Scientist: The target is resolvase from Clostridium perfringens: MKNSTNLINKNPERYAAIYARVSSPKENNSINAQIALGNEKALEKNLLVYNSYTDRISGLSTSPEERSGFKKLLLDAKAGCFKTLIIYRLDRLVRNYEDWKQTERLLDSLGIKLLFSDSSQQLPIDSPQSEFLNNITVMLAELEP

The starting antibody Fv, with heavy (HC) and light (LC) chains each numbered sequentially, is: VH: QVQLQESGPGLVKPSETLSLTCTVSGFSVKYFILHWVRQAPGKGLEWLGVIYSRGRTYYNTPFTSRLTISVDTSKNQFSLKLSSVTAADTAVYYCARSNTPPLDHWGQGTLVTVSS VL: EIVLTQSPDFQSVTPKEKVTITCRASQSIGNALHWYQQKPDQSPKLLIKHASELQSGIPSRFSGSGSGTDFTLTINSLEAEDAATYYCQQTNTPLSTFGQGTKLEIK

In silico complex, binder last:
Amino acid sequence: MKNSTNLINKNPERYAAIYARVSSPKENNSINAQIALGNEKALEKNLLVYNSYTDRISGLSTSPEERSGFKKLLLDAKAGCFKTLIIYRLDRLVRNYEDWKQTERLLDSLGIKLLFSDSSQQLPIDSPQSEFLNNITVMLAELEP
Amino acid sequence: QVQLQESGPGLVKPSETLSLTCTVSGFSVKYFILHWVRQAPGKGLEWLGVIYSRGRTYYNTPFTSRLTISVDTSKNQFSLKLSSVTAADTAVYYCARSNTPPLDHWGQGTLVTVSS
Amino acid sequence: EIVLTQSPDFQSVTPKEKVTITCRASQSIGNALHWYQQKPDQSPKLLIKHASELQSGIPSRFSGSGSGTDFTLTINSLEAEDAATYYCQQTNTPLSTFGQGTKLEIK
């Protein structure tokens, strides 16, 4: 009996993707640092890294799905290459709550789990709705140094 | 531009320790996954091991008791030590890097001969 | 340990012909397979990543396919400069391995 799912990887749950973003093309060290922290997080979670994806564009100027690096990540996710996305902090992915809502729906529809390589960040999964909105807004209010 | 270059003695006596250094430019070793690969004359590529940015290492099974890979971030270098060498360890040794799975940049290779 | 077996070990080929090299993994590795070219007296060069993604700067006559255990590297119209040894590599585990190599020579 054939499997009802045609995946490139037969065990995508073992794989993670790393996404890294900076606002300036001069910030190669920040990109590389985000990827290195992502690789360390993957090792901690016993995940293999499928690929890393990068963008050098302000989060304020584009939504995540419009960025070329994140678009490639989404194509590979739809092809079943991985089931975990690793980012440094939430503000590497989104800049406001509305972008978060759209991005969360997209990741959920693909079955993608989000992890942070900054160990101090965690999504407030079990919070009441109003507290959850405030927590996400706080996570997005801080610019990375 | 990204460059890796192996250096070390070209001749090592049996039972001694083979020691090589990879000096890099165009990137910082602290942000990349760093590999050693070797190739015996006329033979194929043999993956030896890897070191991750925080110092975790993985060594190919035949080498786990003899191989040490280390990194020196202040000099932007990483190193290979292979103890108790024999003639079977004669090979061209390559250093390479990745931060995604494939090895996207390689050194030029250095021949190490194990002979009395 | 994941063993990669390439076929053939050696092939004498004519320019302009289509050449196919295979790599078989001892267990499923998804698409965590990469192809390298090594010309005489040179370091290996990455050609194909993740089974089918052409590396930047590599001519379009090279292509890769496959998933799971069976993988293929294809050179659609061989050129003289393609005479080299080709290696597959798996990265499905932290203990990476290479195939034994396939040497192509121009007839």

All structures, and all effects on binding, are computed rather than measured.

What happens with HC Ile33Leu and LC Thr93Ser?

Colleague: HC Ile33 rests against target Asn39, and LC Thr93 grazes target Leu48. Predicted affinity is higher, so this variant becomes the reference, the design to build on and compare against. Both contacts persist, while HC Tyr31 gains target Ala36 and HC Thr100 gains target Asn51, suggesting a closer fit nearby.

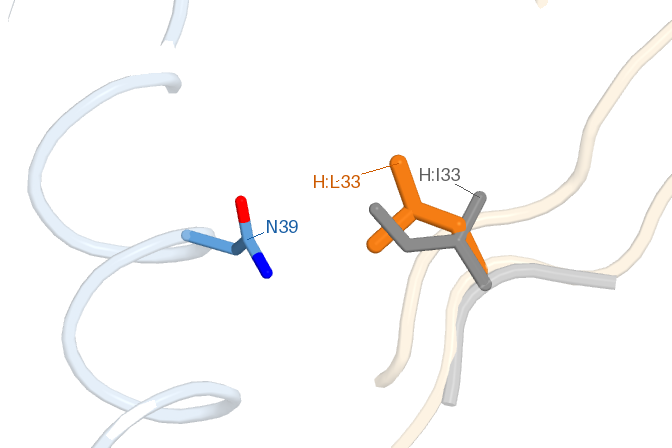
HC Ile33Leu beside target Asn39, with the old side chain gray, the new one orange and the target blue. Dashes in these pictures mark polar contacts in a single prediction; the discussion ignores those that don't recur across predictions.

Scientist: And HC Tyr58Asn with LC Ser28Tyr?

Colleague: HC Tyr58 lies against target Leu43; LC Ser28 brushes target Lys10. Predicted affinity is about the same, so the reference stays. The new tyrosine hydrogen-bonds to the backbone of target Leu7 and Ile8, perhaps offsetting the contact lost at HC 58.

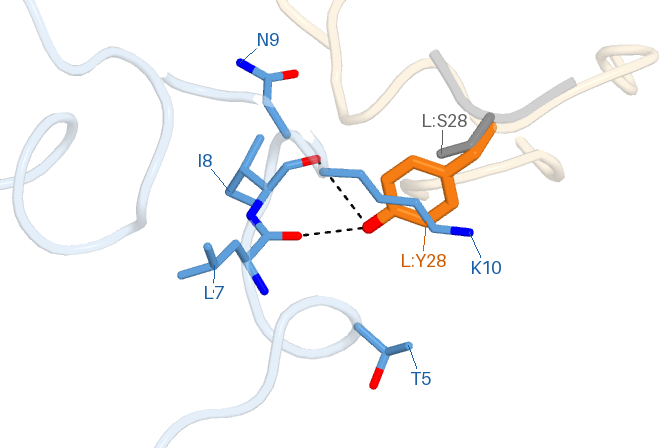
LC Ser28Tyr with target Leu7, Ile8, Asn9 and Lys10.

Scientist: What about HC Ser53Lys, HC Thr100Asn and LC Gly30Lys?

Colleague: HC Ser53 makes a backbone hydrogen bond with target Glu40, HC Thr100 meets target Val49, Asn51 and Ser52, and LC Gly30 skims target Ile8 and Asn9. Predicted affinity is far lower. No reliable binding arrangement emerges, leaving the cause unclear.

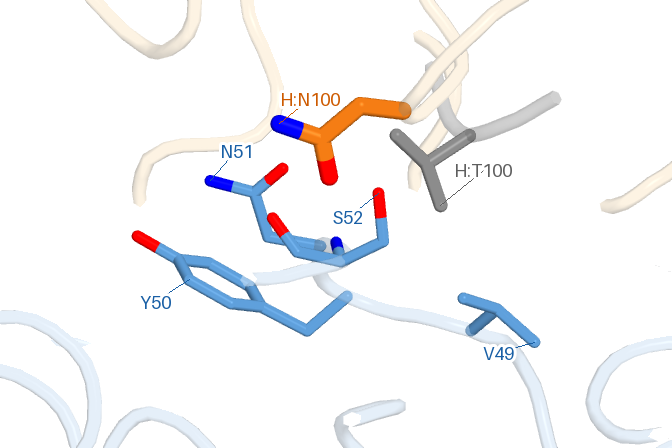
HC Thr100Asn overlaid on the reference pose, near target Val49 through Ser52.

Scientist: How do LC Ile29Leu, Asn31Ser and Asn92Val fare?

Colleague: LC Ile29 grazes target Asn9, LC Asn31 touches target Ile8 and hydrogen-bonds to Tyr50, and LC Asn92 bonds to target Arg14 and Tyr15. Predicted affinity is lower. Serine still bonds to target Tyr50 and valine makes a backbone bond with Tyr15, but bonds to target Arg14, Asn39 and the Tyr50 backbone disappear or rearrange, which may outweigh the new contacts.

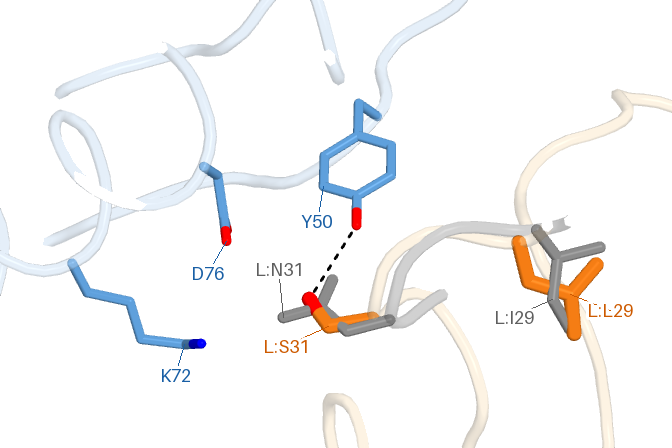
LC Asn31Ser and Ile29Leu near target Tyr50, with the old binder overlaid on the new pose.

Scientist: And HC Arg54Glu with LC Ser28Glu and Ile29Tyr?

Colleague: HC Arg54 lies against target Glu40 and makes a backbone hydrogen bond with it; the LC pair brushes target Lys10 and Asn9. This gives much lower predicted affinity. HC Glu54 sits near target Glu40, probably repelling it, and HC Ser53 loses its bond there.

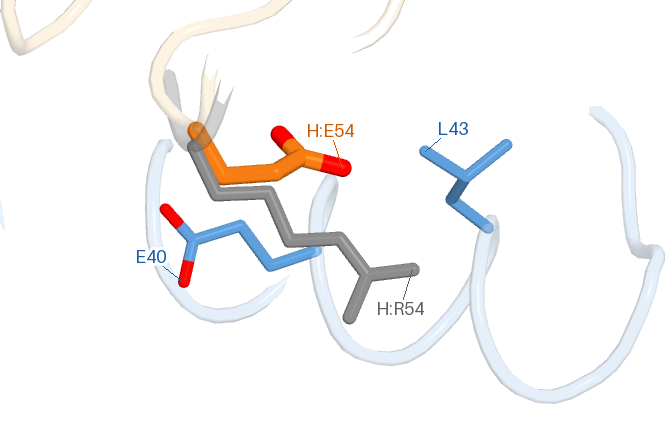
HC Arg54Glu with target Glu40 and Leu43.

Scientist: What of HC Asn99Asp with LC Ser28Asp and Gly30Lys?

Colleague: HC Asn99 touches target Ile35 and makes a backbone bond with Asn39; the LC pair skims target Ile8 through Lys10. Predicted affinity is far lower, and the modelled complex is too uncertain to say why.

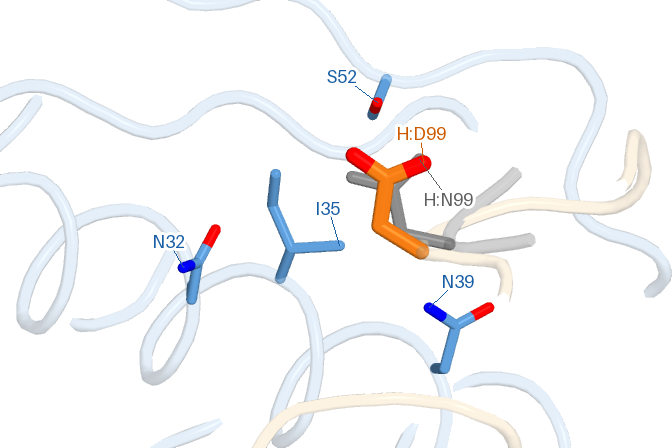
HC Asn99Asp with target Ile35 and Asn39.

Scientist: Suppose the substitutions are HC Phe32Leu, HC Arg54His and LC Glu53Ala?

Colleague: HC Phe32 meets target Asn32, HC Arg54 holds target Glu40, and LC Glu53 forms a salt bridge with target Lys72. The variant has far lower predicted affinity. Alanine cannot keep that bridge, though without a dependable structure its share of the loss is unknown.

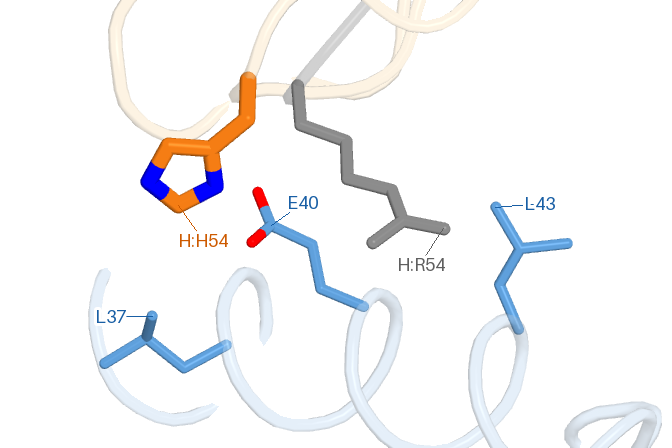
HC Arg54His with target Leu37, Glu40 and Leu43.

Scientist: And HC Phe32Tyr, Leu33Tyr and Asn99Asp?

Colleague: Together, the old residues cover Asn32, Ile35 and Asn39 on a target helix. Predicted affinity is much lower, with no trustworthy placement. Larger side chains might crowd the helix, but that is conjecture.

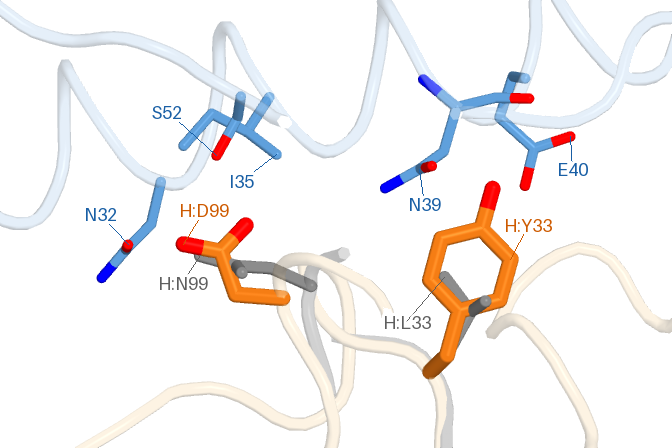
HC Asn99Asp and Leu33Tyr overlaid on the reference pose, near target Ile35 and Asn39.

Scientist: What follows from HC Tyr31Val, HC Tyr52Phe and LC Ile29Trp?

Colleague: HC Tyr31 spans target Asn32, Ala33 and Ala36, HC Tyr52 meets target Leu43, and LC Ile29 grazes target Asn9. Predicted affinity comes out far lower. The binder shifts, and although phenylalanine adds target Asn39, valine misses Ala36. It may be too short to cover that helix face.

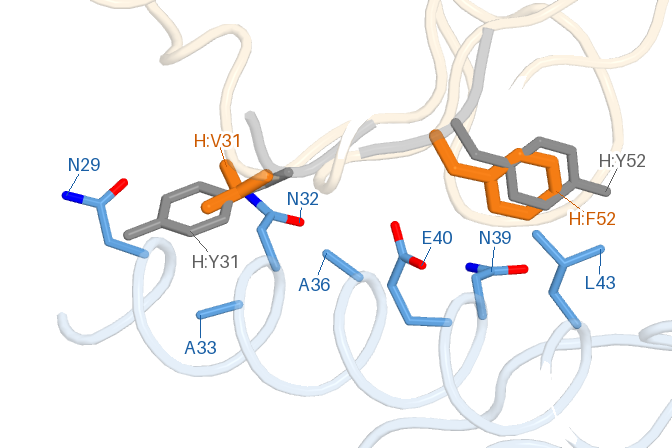
HC Tyr31Val and Tyr52Phe with target Asn32, Ala36, Asn39 and Leu43.

Scientist: How about LC Ile29Tyr and His50Leu?

Colleague: LC Ile29 brushes target Asn9; LC His50 contacts target Tyr50 and Asn51, hydrogen-bonding to the former's backbone. Predicted affinity is essentially unchanged, and the reference stands. Leucine keeps the packing, and a new bond from LC Lys49 to target Asn51 may replace the lost one.

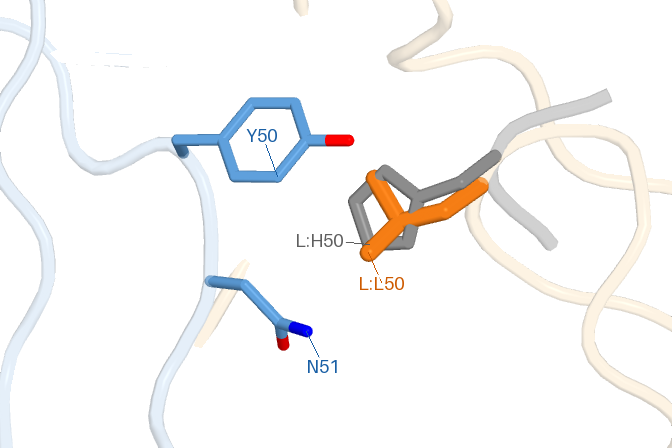
LC His50Leu with target Tyr50 and Asn51.

Scientist: And HC Tyr31Leu with HC Phe32Gln?

Colleague: Both rings touch target Asn32, and the tyrosine also covers Ala33 and Ala36. Predicted affinity is far lower. The complex is not reliably modelled, so lost aromatic packing is only a possible explanation.

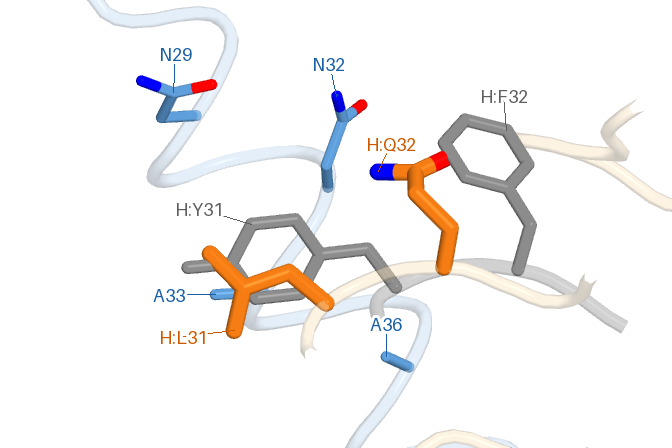
HC Tyr31Leu and Phe32Gln with target Asn32, Ala33 and Ala36.

Scientist: What about HC Tyr31Val with LC Gly30Ile and Asn31Trp?

Colleague: HC Tyr31 covers that same patch, LC Gly30 skims target Ile8 and Asn9, and LC Asn31 bonds to target Tyr50. Here predicted affinity is lower. The new LC residues add packing, with tryptophan reaching target Ala79 and Cys81. That apparently cannot offset losing the hydrogen bond, the target Ala36 contact and some HC Thr100 packing.

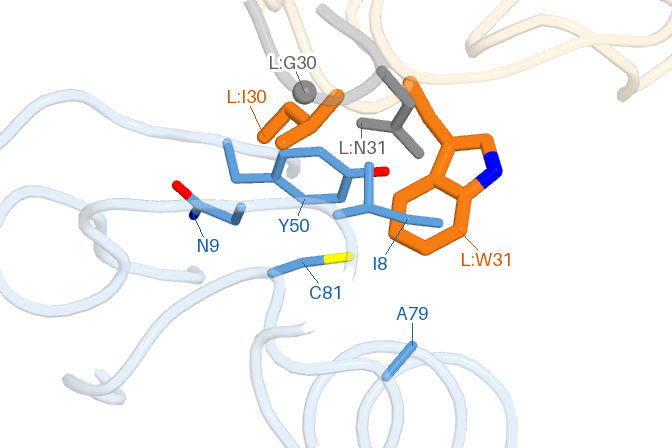
LC Asn31Trp and Gly30Ile with target Asn9, Tyr50, Ala79 and Cys81.

Scientist: How do HC Arg54Lys, HC Arg56Thr and LC Pro94His fare?

Colleague: The old residues touch target Glu40, Leu43 and Leu48, respectively. Predicted affinity is higher, and all three substitutions enter the reference. Lysine keeps a positive charge beside target Glu40, but the contacts are unchanged and do not explain the gain.

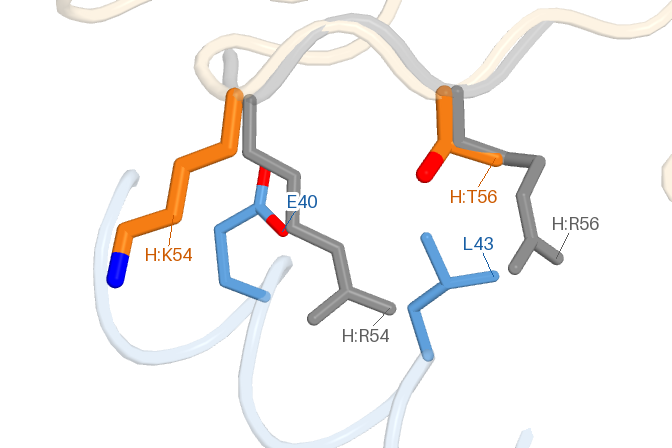
HC Arg54Lys and Arg56Thr with target Glu40 and Leu43.

Scientist: And HC Tyr52Leu with LC Ser52Leu and Glu53Asp?

Colleague: HC Tyr52 meets target Leu43, LC Ser52 has no stable partner, and LC Glu53 pairs with target Lys72. Predicted affinity is much lower. HC Leu52 retains its contact, but the salt bridge disappears, plausibly because aspartate is shorter. Losing the ring may also matter.

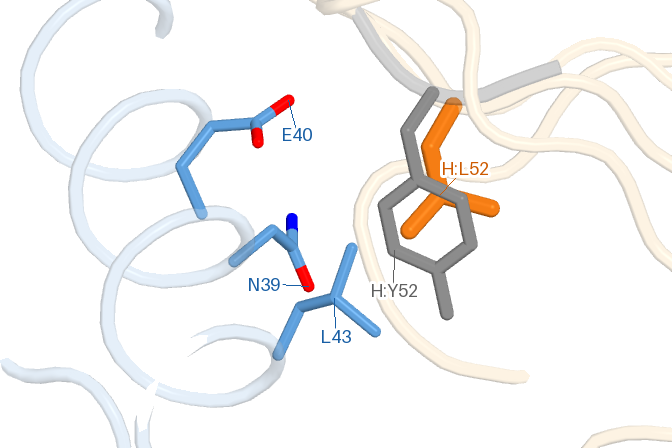
HC Tyr52Leu with target Asn39, Glu40 and Leu43.

Scientist: What of HC Ser53Thr, HC Gly55Val and LC Gly30Arg?

Colleague: HC Ser53 bonds to target Glu40, HC Gly55 makes no consistent contact, and LC Gly30 skims target Ile8 and Asn9. The result is far lower predicted affinity. Arginine reaches target Tyr15 and Cys81, and threonine still bonds to Glu40, but backbone bonds with target Glu40 and Arg14 vanish. Added bulk may distort the binder's loops.

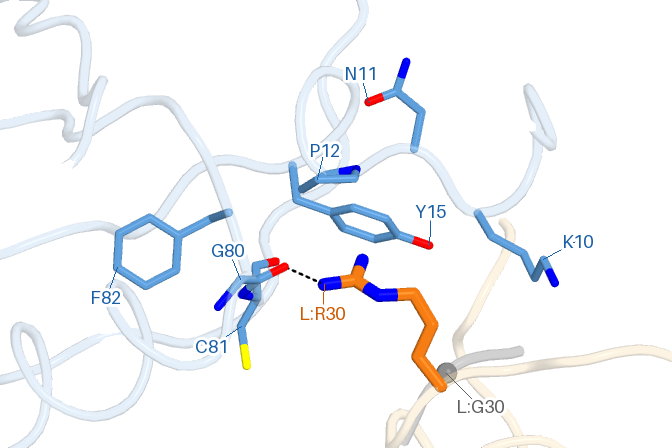
LC Gly30Arg with target Tyr15 and Cys81.

Scientist: And HC Phe32Asp with LC Gly30Ser?

Colleague: HC Phe32 rests on target Asn32; LC Gly30 brushes target Ile8 and Asn9. Predicted affinity is lower. Serine gains a hydrogen bond to target Asn9, but aspartate finds no lasting contact, suggesting the ring's packing is worth more.

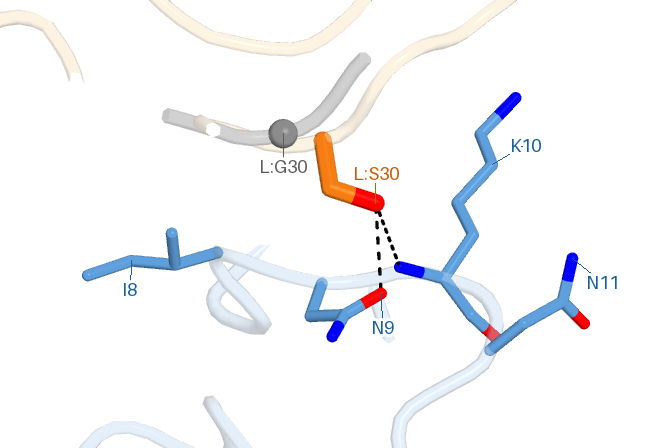
LC Gly30Ser with target Ile8 through Asn11.

Scientist: What happens with HC Asn99Pro, LC Ala32Val and LC Asn92Asp?

Colleague: HC Asn99 contacts target Ile35 and Asn39, LC Ala32 grazes target Tyr15, and LC Asn92 bonds to target Arg14 and Tyr15. Predicted affinity is higher, making this the reference. Proline preserves the backbone bond with target Asn39, valine meets target Tyr50, and aspartate keeps the hydrogen bonds while adding a salt bridge to target Arg14. Charge pairing and packing probably help, though neither is isolated.

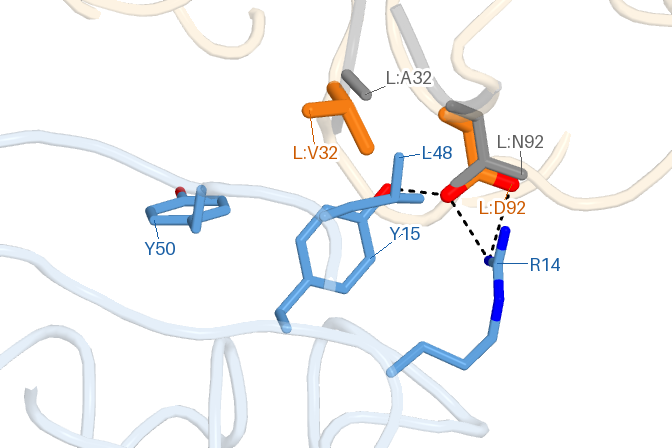
LC Asn92Asp and Ala32Val with target Arg14, Tyr15 and Tyr50.

Scientist: Which design is best overall?

Colleague: That one, with far higher predicted affinity than the start. It carries HC Ile33Leu, Arg54Lys, Arg56Thr and Asn99Pro, plus LC Ala32Val, Asn92Asp, Thr93Ser and Pro94His: VH: QVQLQESGPGLVKPSETLSLTCTVSGFSVKYFLLHWVRQAPGKGLEWLGVIYSKGTTYYNTPFTSRLTISVDTSKNQFSLKLSSVTAADTAVYYCARSPTPPLDHWGQGTLVTVSS VL: EIVLTQSPDFQSVTPKEKVTITCRASQSIGNVLHWYQQKPDQSPKLLIKHASELQSGIPSRFSGSGSGTDFTLTINSLEAEDAATYYCQQTDSHLSTFGQGTKLEIK

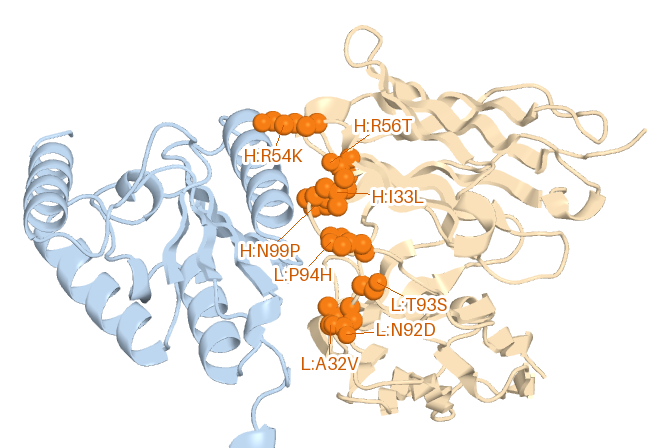
The final complex, with the target pale blue, the binder pale orange and substituted side chains as orange spheres.

Scientist: So what does this target want from a binder?

Colleague: Because the substitutions come in groups, each preference is an inference. Along the target helix from Asn29 to Leu43, the predictions favor aromatic rings at HC 31, 32 and 52, leucine at HC 33 and proline at HC 99. Target Glu40 suits a small serine at HC 53 and a positive side chain at HC 54.

Around target Tyr50, they favor hydrogen-bonding asparagine at LC 31 and compact, hydrophobic valine at LC 32. Target Arg14 and Lys72 call for acidic partners: aspartate at LC 92 and the longer glutamate at LC 53.

They argue against an acid beside target Glu40, shrinking the HC 31 and 32 side chains, and bulk at LC 30. Extra contacts at the edge do not appear to repay the loss of established hydrogen bonds.